Client: The target is a putative Se/S carrier protein-like domain-containing protein from Eubacteriales, possibly just one domain. Its sequence: MKQSRMILCRSQSEALLLSRKLSACGIDARLARPPRSPKVRSCSWGLEIETQASDWAADCLADMPPDVWSWEDGG

My starting antibody Fv: VH: QVQLVQSGAEVKKPGSSVKVSCKASGYTFTNYAIHWVRQAPGQGLEWMGWIDPEDGNTQYNEKFKGRVTITADKSTSTAYMELSSLRSEDTAVYYCARPTYFTFYWGQGTTVTVSS VL: DIQMTQSPSSLSASVGDRVTITCKASQNINSNLAWYQQKPGKAPKSLISSASTLQSGVPSRFSGSGSGTDFTLTISSLQPEDFATYFCQQQKRRPWTFGQGTKVEIK

Here is the predicted structure of the unmutated complex.
Amino acid sequence: MKQSRMILCRSQSEALLLSRKLSACGIDARLARPPRSPKVRSCSWGLEIETQASDWAADCLADMPPDVWSWEDGG
Amino acid sequence: QVQLVQSGAEVKKPGSSVKVSCKASGYTFTNYAIHWVRQAPGQGLEWMGWIDPEDGNTQYNEKFKGRVTITADKSTSTAYMELSSLRSEDTAVYYCARPTYFTFYWGQGTTVTVSS
Amino acid sequence: DIQMTQSPSSLSASVGDRVTITCKASQNINSNLAWYQQKPGKAPKSLISSASTLQSGVPSRFSGSGSGTDFTLTISSLQPEDFATYFCQQQKRRPWTFGQGTKVEIK
Repeated sequence: MKQSRMILCRSQSEALLLSRKLSACGIDARLARPPRSPKVRSCSWGLEIETQASDWAADCLADMPPDVWSWEDGG
Repeated sequence: QVQLVQSGAEVKKPGSSVKVSCKASGYTFTNYAIHWVRQAPGQGLEWMGWIDPEDGNTQYNEKFKGRVTITADKSTSTAYMELSSLRSEDTAVYYCARPTYFTFYWGQGTTVTVSS
Repeated sequence: DIQMTQSPSSLSASVGDRVTITCKASQNINSNLAWYQQKPGKAPKSLISSASTLQSGVPSRFSGSGSGTDFTLTISSLQPEDFATYFCQQQKRRPWTFGQGTKVEIK
């Protein structure tokens, strides 16, 4: 079973945009609702990726504005 | 089947420019980036840059200091790499590549020879 | 930039030999390393991704190991079709960089 982790986005439209950027880099991401927690807003969306793609994903999204995304697990 | 077919070999003089094409098929062109990588004779591979064909965004290896321009034409599903102010050390095989899950699909390569 | 150094630059071996090629990164790249095989006049062919993941269609005699800065490609029993040059590539951070290559010659 492959481990996964989640990228948090503020909205569905941001998640779809980032999903498109990850796809351009060859990274498969699954749109999903993040687990509920005090840090997660009700309008938040997540992108689930394989943990082994973490560094590639971070590099792919390196030019995105600050605060557009974060790791659900804190990084 | 994903296929990247590049333009033919070129012989150029120092100071001129070369523009290599890479025609993509077997997938939706705008869904994936196109990378350019070169290989000088007897040497390793060198990443030159990439383009996102959807919005035209590019990133270049700073080693080339503005001599490389990567473009994409959505209507023909073709990416281009232009290298200007050619020098003899630019003699290499130039490859385009499309990322896939943890690896790449590669074009067949284009030999560019720079000689006086 | 992250520098990649391979060793040896070349080697000669007999069919059936165990061959080991190493690759060192100038800084930690976790497991973000790929191995490629390249035959003369051909584009590189992916063998290994993420340091140890064998690509589809690649014979099981090929394996990869390592993390951090030190990585190894092993061919457990060299075959005549394995004559080629092998390259590592770091995929941690752009600009992506490659080792200089290891040429494997069959005796």

Where is the site?

Consultant: It spans two helical stretches, R20 to C25 and Q52 to C60, plus loop residues G26 and I27. Numbering is sequential along each chain. Antibody residues are labelled heavy or light, and all others are the target's. Every structure and outcome here is computed, not measured.

Client: What affinity change is expected from heavy E54Y, N57D, P99R and Y101G?

Consultant: An increase, making this variant the parent. Heavy Y54 still lies against R20, while heavy D57 finds no steady partner. Heavy position 99 swaps C25 for W56. Heavy G101 gives up tyrosine's hydrogen bond to E50 for a backbone bond with G26, and heavy N31 gains bonds to S23 and A24. Closer backbone pairing may help, but no mutation is isolated.

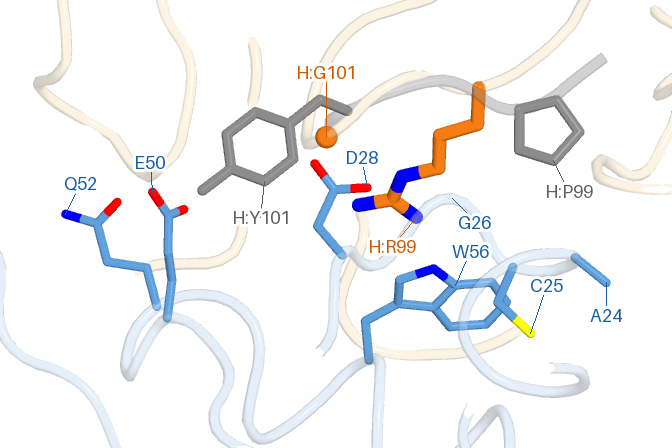
Heavy P99R and Y101G near C25, G26, E50 and W56, with old side chains gray, new ones orange and target residues blue. Only one of the repeated predictions is pictured each time, with dashes for its possible hydrogen bonds; the text counts only contacts that most of the models share.

Client: Would heavy F102L with light Q91I and K92S destabilise the complex?

Consultant: Yes, likely severely. In the parent, heavy F102 covers Q52 and A53, light K92 rests on D55 and light Q91 grazes W56. The variant has no reliable placement, so its contacts are unknown.

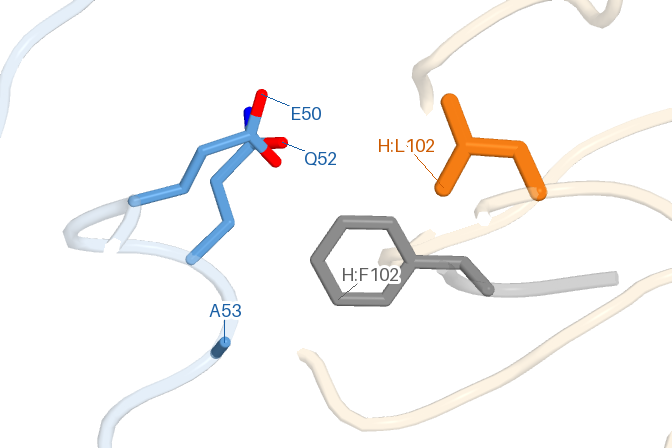
Heavy F102L overlaid on the parent's pose near E50, Q52 and A53.

Client: After heavy F102L and light S31T, how well does it bind?

Consultant: Probably far less well. Leucine keeps phenylalanine's contacts with Q52 and A53, and neither serine nor threonine at light 31 holds the target steadily. The contacts don't explain the drop.

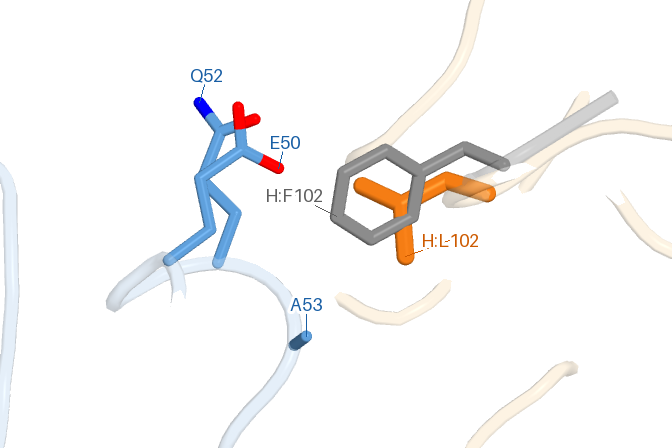
Heavy F102L beside E50, Q52 and A53.

Client: What is the expected affinity change for heavy Y54E, R99P and F102L?

Consultant: A large decrease. Heavy E54 stays against R20, heavy P99 returns from W56 to C25, and heavy L102 adds W56 to its contacts. Light R94 shifts its packing from W56 to D59. Losing tyrosine's broad face against arginine may matter, though that is untested alone.

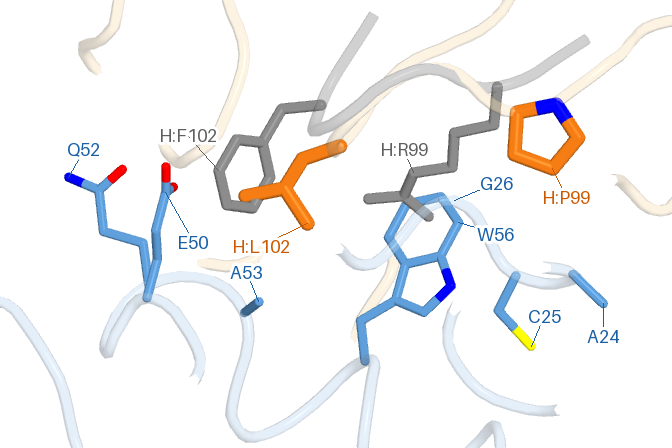
Heavy F102L and R99P near C25, Q52, A53 and W56.

Client: Would heavy R99P with light Q91I and W96L destabilise the complex?

Consultant: No, it is likely stabilised, and this becomes the parent. Heavy P99 leaves W56 for C25 and G26. Light I91 presses on W56, which glutamine only brushed, and light L96 keeps that contact too. Together, the two aliphatic side chains plausibly make a better seat for the indole ring.

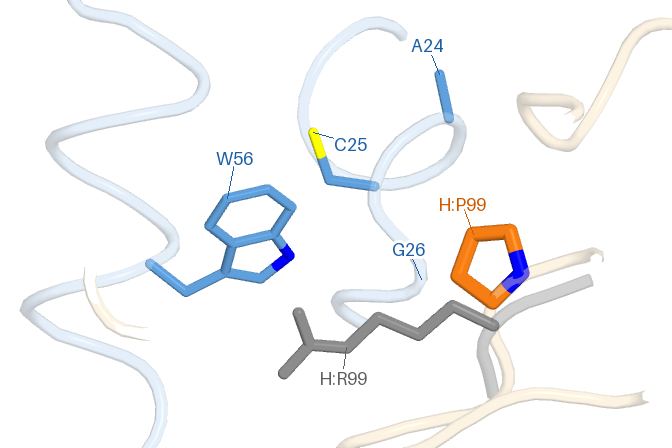
Heavy R99P near C25, G26 and W56.

Client: How well does it bind after light S50Y and R94Y?

Consultant: Probably much less well, with no dependable pose. Light S50 only skims Q52, but light R94 lies on W56 and holds D59 through hydrogen bonds and a salt bridge. Tyrosine cannot supply that charge.

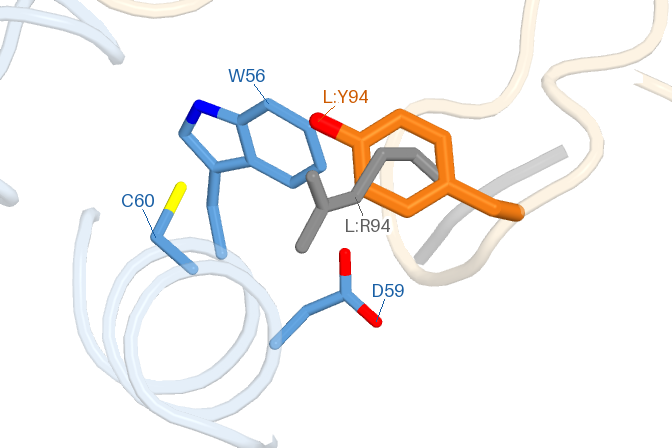
Light R94Y overlaid on the parent's pose near W56, D59 and C60.

Client: What should heavy Y32H, G101E and F102Y with light R93A do to affinity?

Consultant: A large decrease is predicted. Heavy H32 trades packing on G26 for a bond to S23's backbone, and heavy Y102 bonds to E50 but loses A53. Light A93 scarcely reaches D59, and a salt bridge between heavy D57 and K21 disappears. Heavy E101 puts negative charge beside D28 and E50, so repulsion may outweigh the new bonds.

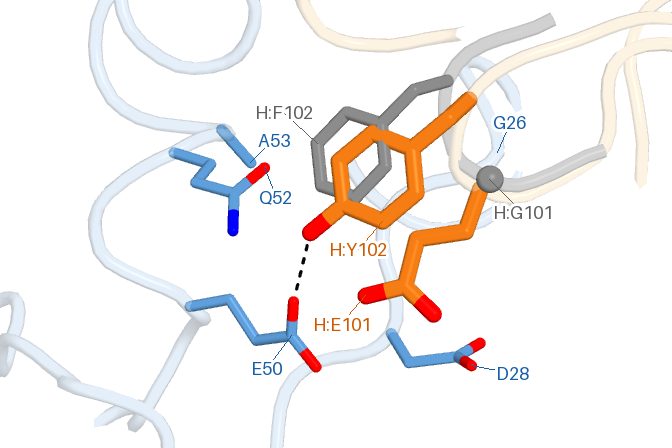
Heavy F102Y and G101E near D28, E50, Q52 and A53.

Client: Would heavy D52N and light I91Y destabilise the complex?

Consultant: Yes, likely by a lot. Heavy N52 touches A24 instead of forming salt bridges with R20 and K21, and heavy D55 and D57 lose K21 too. Light Y91 hardly meets W56. Both the charged cluster and the hydrophobic seat seem to suffer.

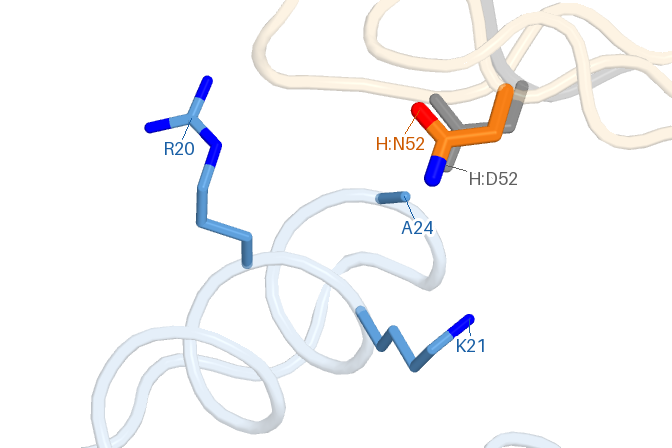
Heavy D52N near R20, K21 and A24.

Client: How well does the current parent bind after heavy F102L and light S31T?

Consultant: Probably better, and this variant takes over as parent. Heavy L102 keeps Q52 and A53 but leaves E50, and light T31 still has no steady contact. Light S50 gains Q52, while heavy W50 loses C25. This same pair fared far worse before heavy R99P and light Q91I and W96L, so its effect appears to depend on that surrounding packing.

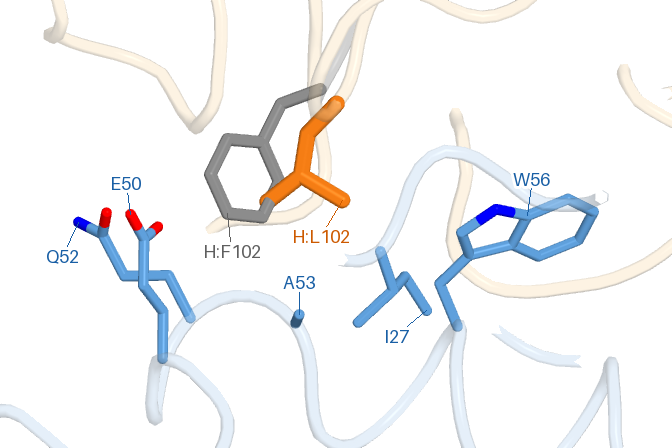
Heavy F102L near E50, Q52, A53 and W56.

Client: What affinity change is expected from heavy D52N and G101Y with light R94I?

Consultant: A steep decrease, with no trustworthy pose. The mutations remove the charges that pair with K21 and D59, and put a bulky ring where glycine skirts C25 and G26. Any of these could contribute.

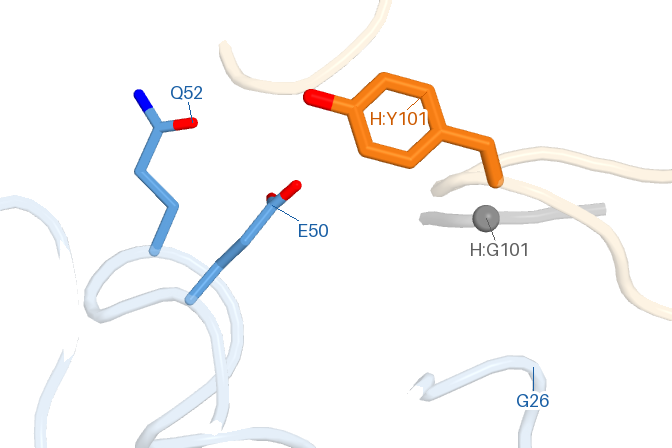
Heavy G101Y overlaid on the parent's pose near G26, E50 and Q52.

Client: Would heavy N31F, Y32F, Y54E and L102D destabilise the complex?

Consultant: Yes, likely greatly, and placement is uncertain. In the parent, heavy N31 bonds to S23 and A24, heavy Y32 covers G26 and heavy Y54 meets R20. Aspartate at heavy 102 may be costly because it puts charge where leucine packs against Q52 and A53.

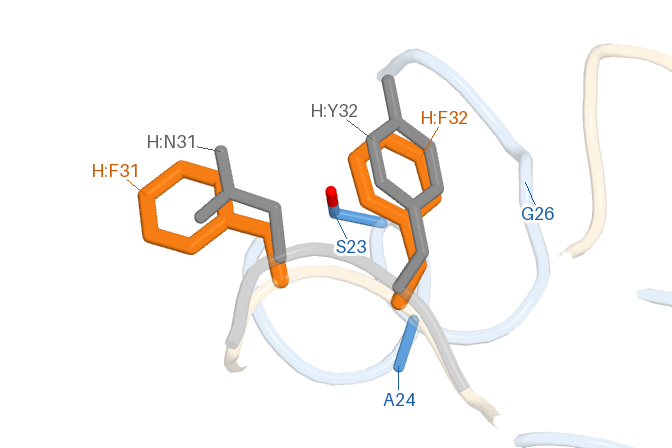
Heavy N31F and Y32F overlaid on the parent's pose near S23, A24 and G26.

Client: After heavy A33P and light R93K, how well does it bind?

Consultant: Probably far less well, without a convincing pose. Heavy A33 pairs backbone to backbone with A24, and proline has no amide hydrogen to donate, which could break that link. Lysine at least keeps the charge of light R93, which rests on D59.

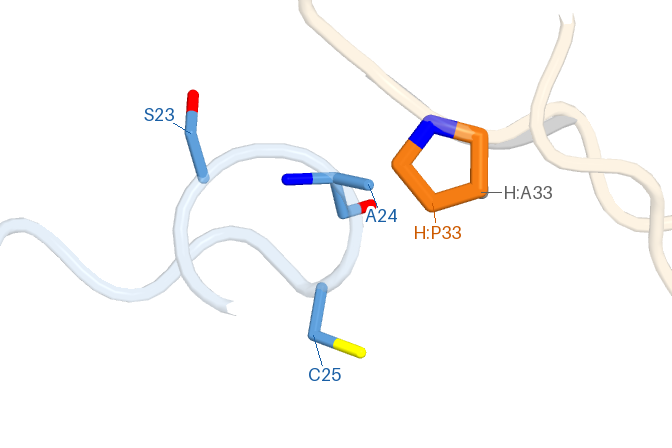
Heavy A33P overlaid on the parent's pose near S23, A24 and C25.

Client: What is the expected affinity change for heavy Y54R and L102F with light N32D?

Consultant: A large decrease, with no firm placement. Heavy R54 would face R20, and light D32 would face D55, to which asparagine hydrogen-bonds. Like charges may repel at both spots. Phenylalanine at heavy 102 fitted against Q52 and A53 in earlier parents, so it is less suspect.

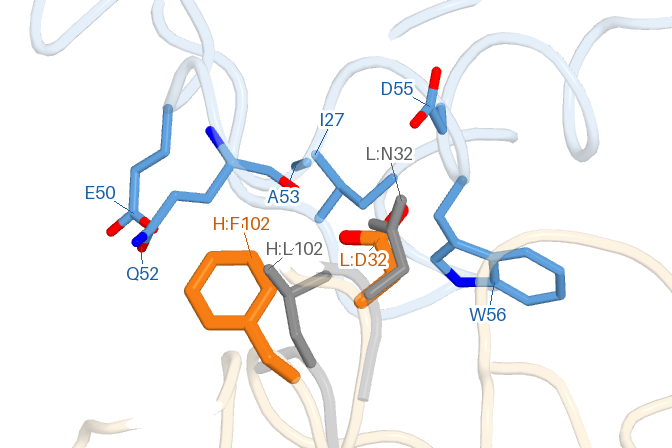
Heavy L102F and light N32D overlaid on the parent's pose near Q52, A53 and D55.

Client: Would heavy A33M and D55N destabilise the complex?

Consultant: No, stability likely stays about the same, so the parent stands. Heavy M33 keeps the backbone bond to A24 and adds packing on K21, A24 and C25. Heavy N55 and D57 lack the parent's salt bridges to K21, while light R94 gains one to D63. Gains and losses may cancel.

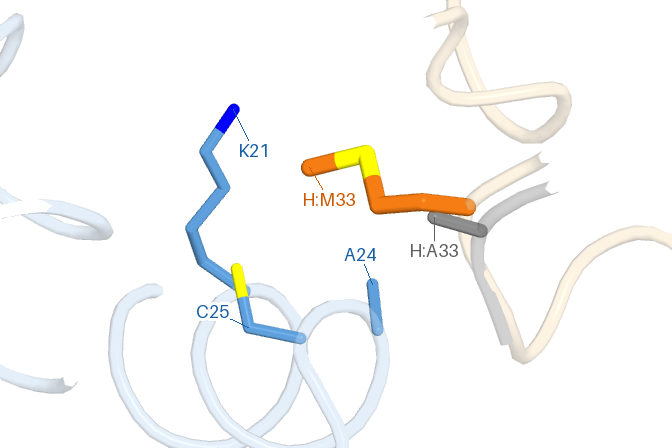
Heavy A33M near K21, A24 and C25.

Client: How well does it bind after heavy L102E with light S50L, I91L and L96S?

Consultant: Probably much less well, and no pose is reliable. Heavy L102 and light S50 both meet Q52 in the parent, while light I91 and L96 cradle W56. Glutamate and serine would plausibly weaken the nonpolar packing.

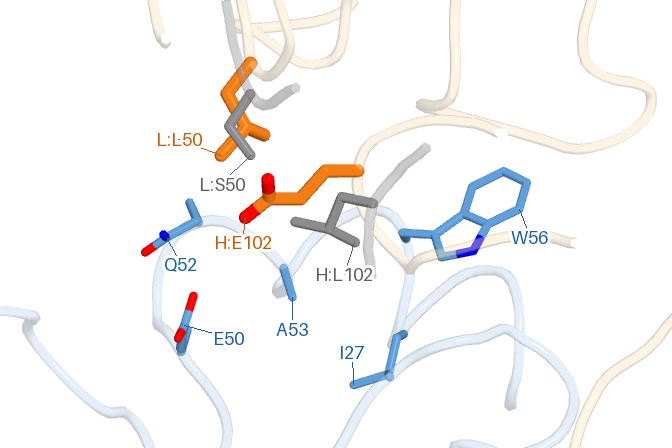
Heavy L102E and light S50L near E50, Q52, A53 and W56.

Client: What should heavy D55Y with light N30F, I91E and R94N do to affinity?

Consultant: A sharp decrease is predicted, with the pose unresolved. The mutations remove charges that pair with K21 and D59, delete a side chain that hydrogen-bonds to target D55, and put an acid against W56. The cause can't be narrowed further.

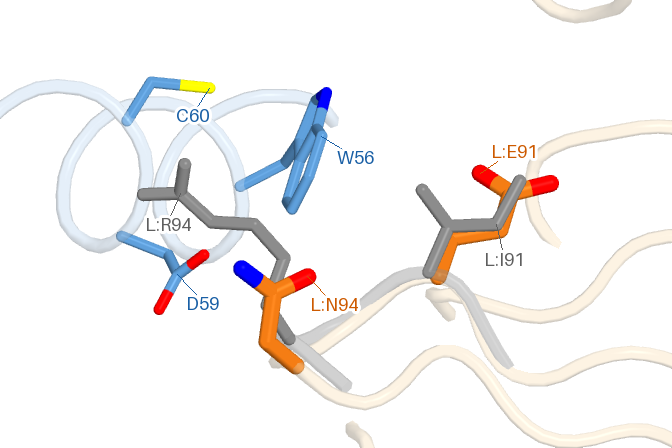
Light R94N and I91E overlaid on the parent's pose near W56, D59 and C60.

Client: Would heavy L102S with light N32Y and L96R destabilise the complex?

Consultant: Yes, likely badly, leaving no credible pose. Serine offers Q52 and A53 less surface, tyrosine may not fit where light N32 bonds to D55, and arginine brings charge into the seat for W56.

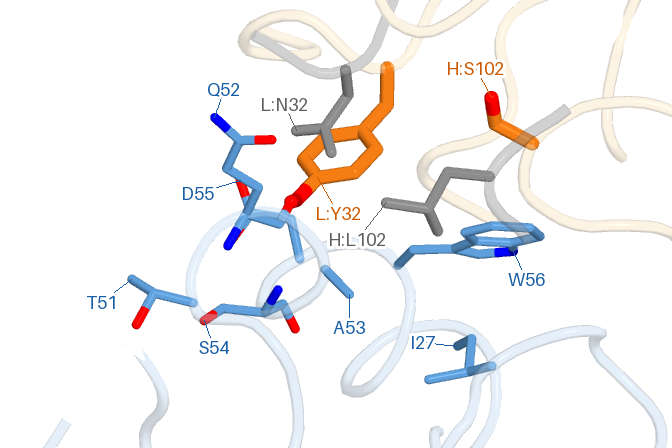
Light N32Y and heavy L102S near Q52, A53, D55 and W56.

Client: After heavy N31D and D55A with light S50D and R93D, how well does it bind?

Consultant: Probably far less well, with placement again uncertain. Heavy A55 cannot form a salt bridge with K21, and the new light-chain acids, beside Q52 and D59, could be repelled by that acidic helix. Heavy N31 bonds through its backbone, so its mutation is harder to interpret.

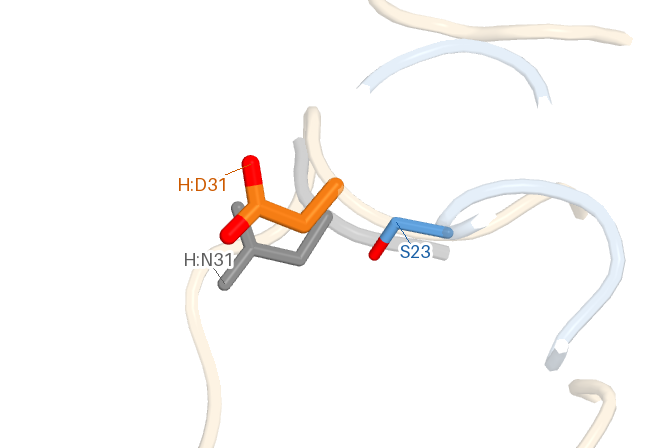
Heavy N31D overlaid on the parent's pose near S23.

Client: Which design is best overall?

Consultant: The standing parent, predicted to bind far better than the start, with a confidently modelled interface. It carries heavy E54Y, N57D, Y101G and F102L, and light S31T, Q91I and W96L. Its sequence: VH: QVQLVQSGAEVKKPGSSVKVSCKASGYTFTNYAIHWVRQAPGQGLEWMGWIDPYDGDTQYNEKFKGRVTITADKSTSTAYMELSSLRSEDTAVYYCARPTGLTFYWGQGTTVTVSS VL: DIQMTQSPSSLSASVGDRVTITCKASQNINTNLAWYQQKPGKAPKSLISSASTLQSGVPSRFSGSGSGTDFTLTISSLQPEDFATYFCQQIKRRPLTFGQGTKVEIK

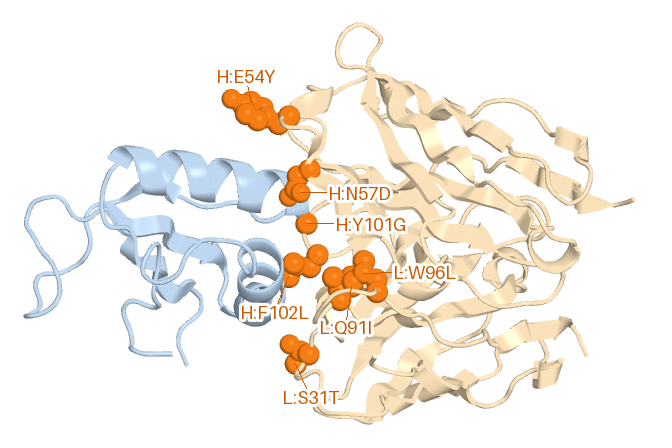
The final complex, with the target pale blue, the binder pale orange and side chains that differ from the start as orange spheres.

Client: What does this target want from a binder?

Consultant: The predictions favor acids at heavy 52, 55 and 57 around K21, though the last two bridges appear exchangeable for other contacts, and tyrosine at heavy 54 against R20. They favor backbone bonds from heavy 31 and 33 to S23 and A24, proline at heavy 99 on C25, and glycine at heavy 101.

On the other helix, they favor aliphatic side chains at light 91 and 96 around W56 and, given those, leucine at heavy 102 on Q52 and A53. D55 suits asparagines at light 30 and 32, and D59 suits arginine at light 94.

They disfavor acids facing D28, E50, D55 or D59, proline at heavy 33, and charged or small polar replacements at light 91, light 96 and heavy 102. Since the mutations come in groups, each preference remains an inference.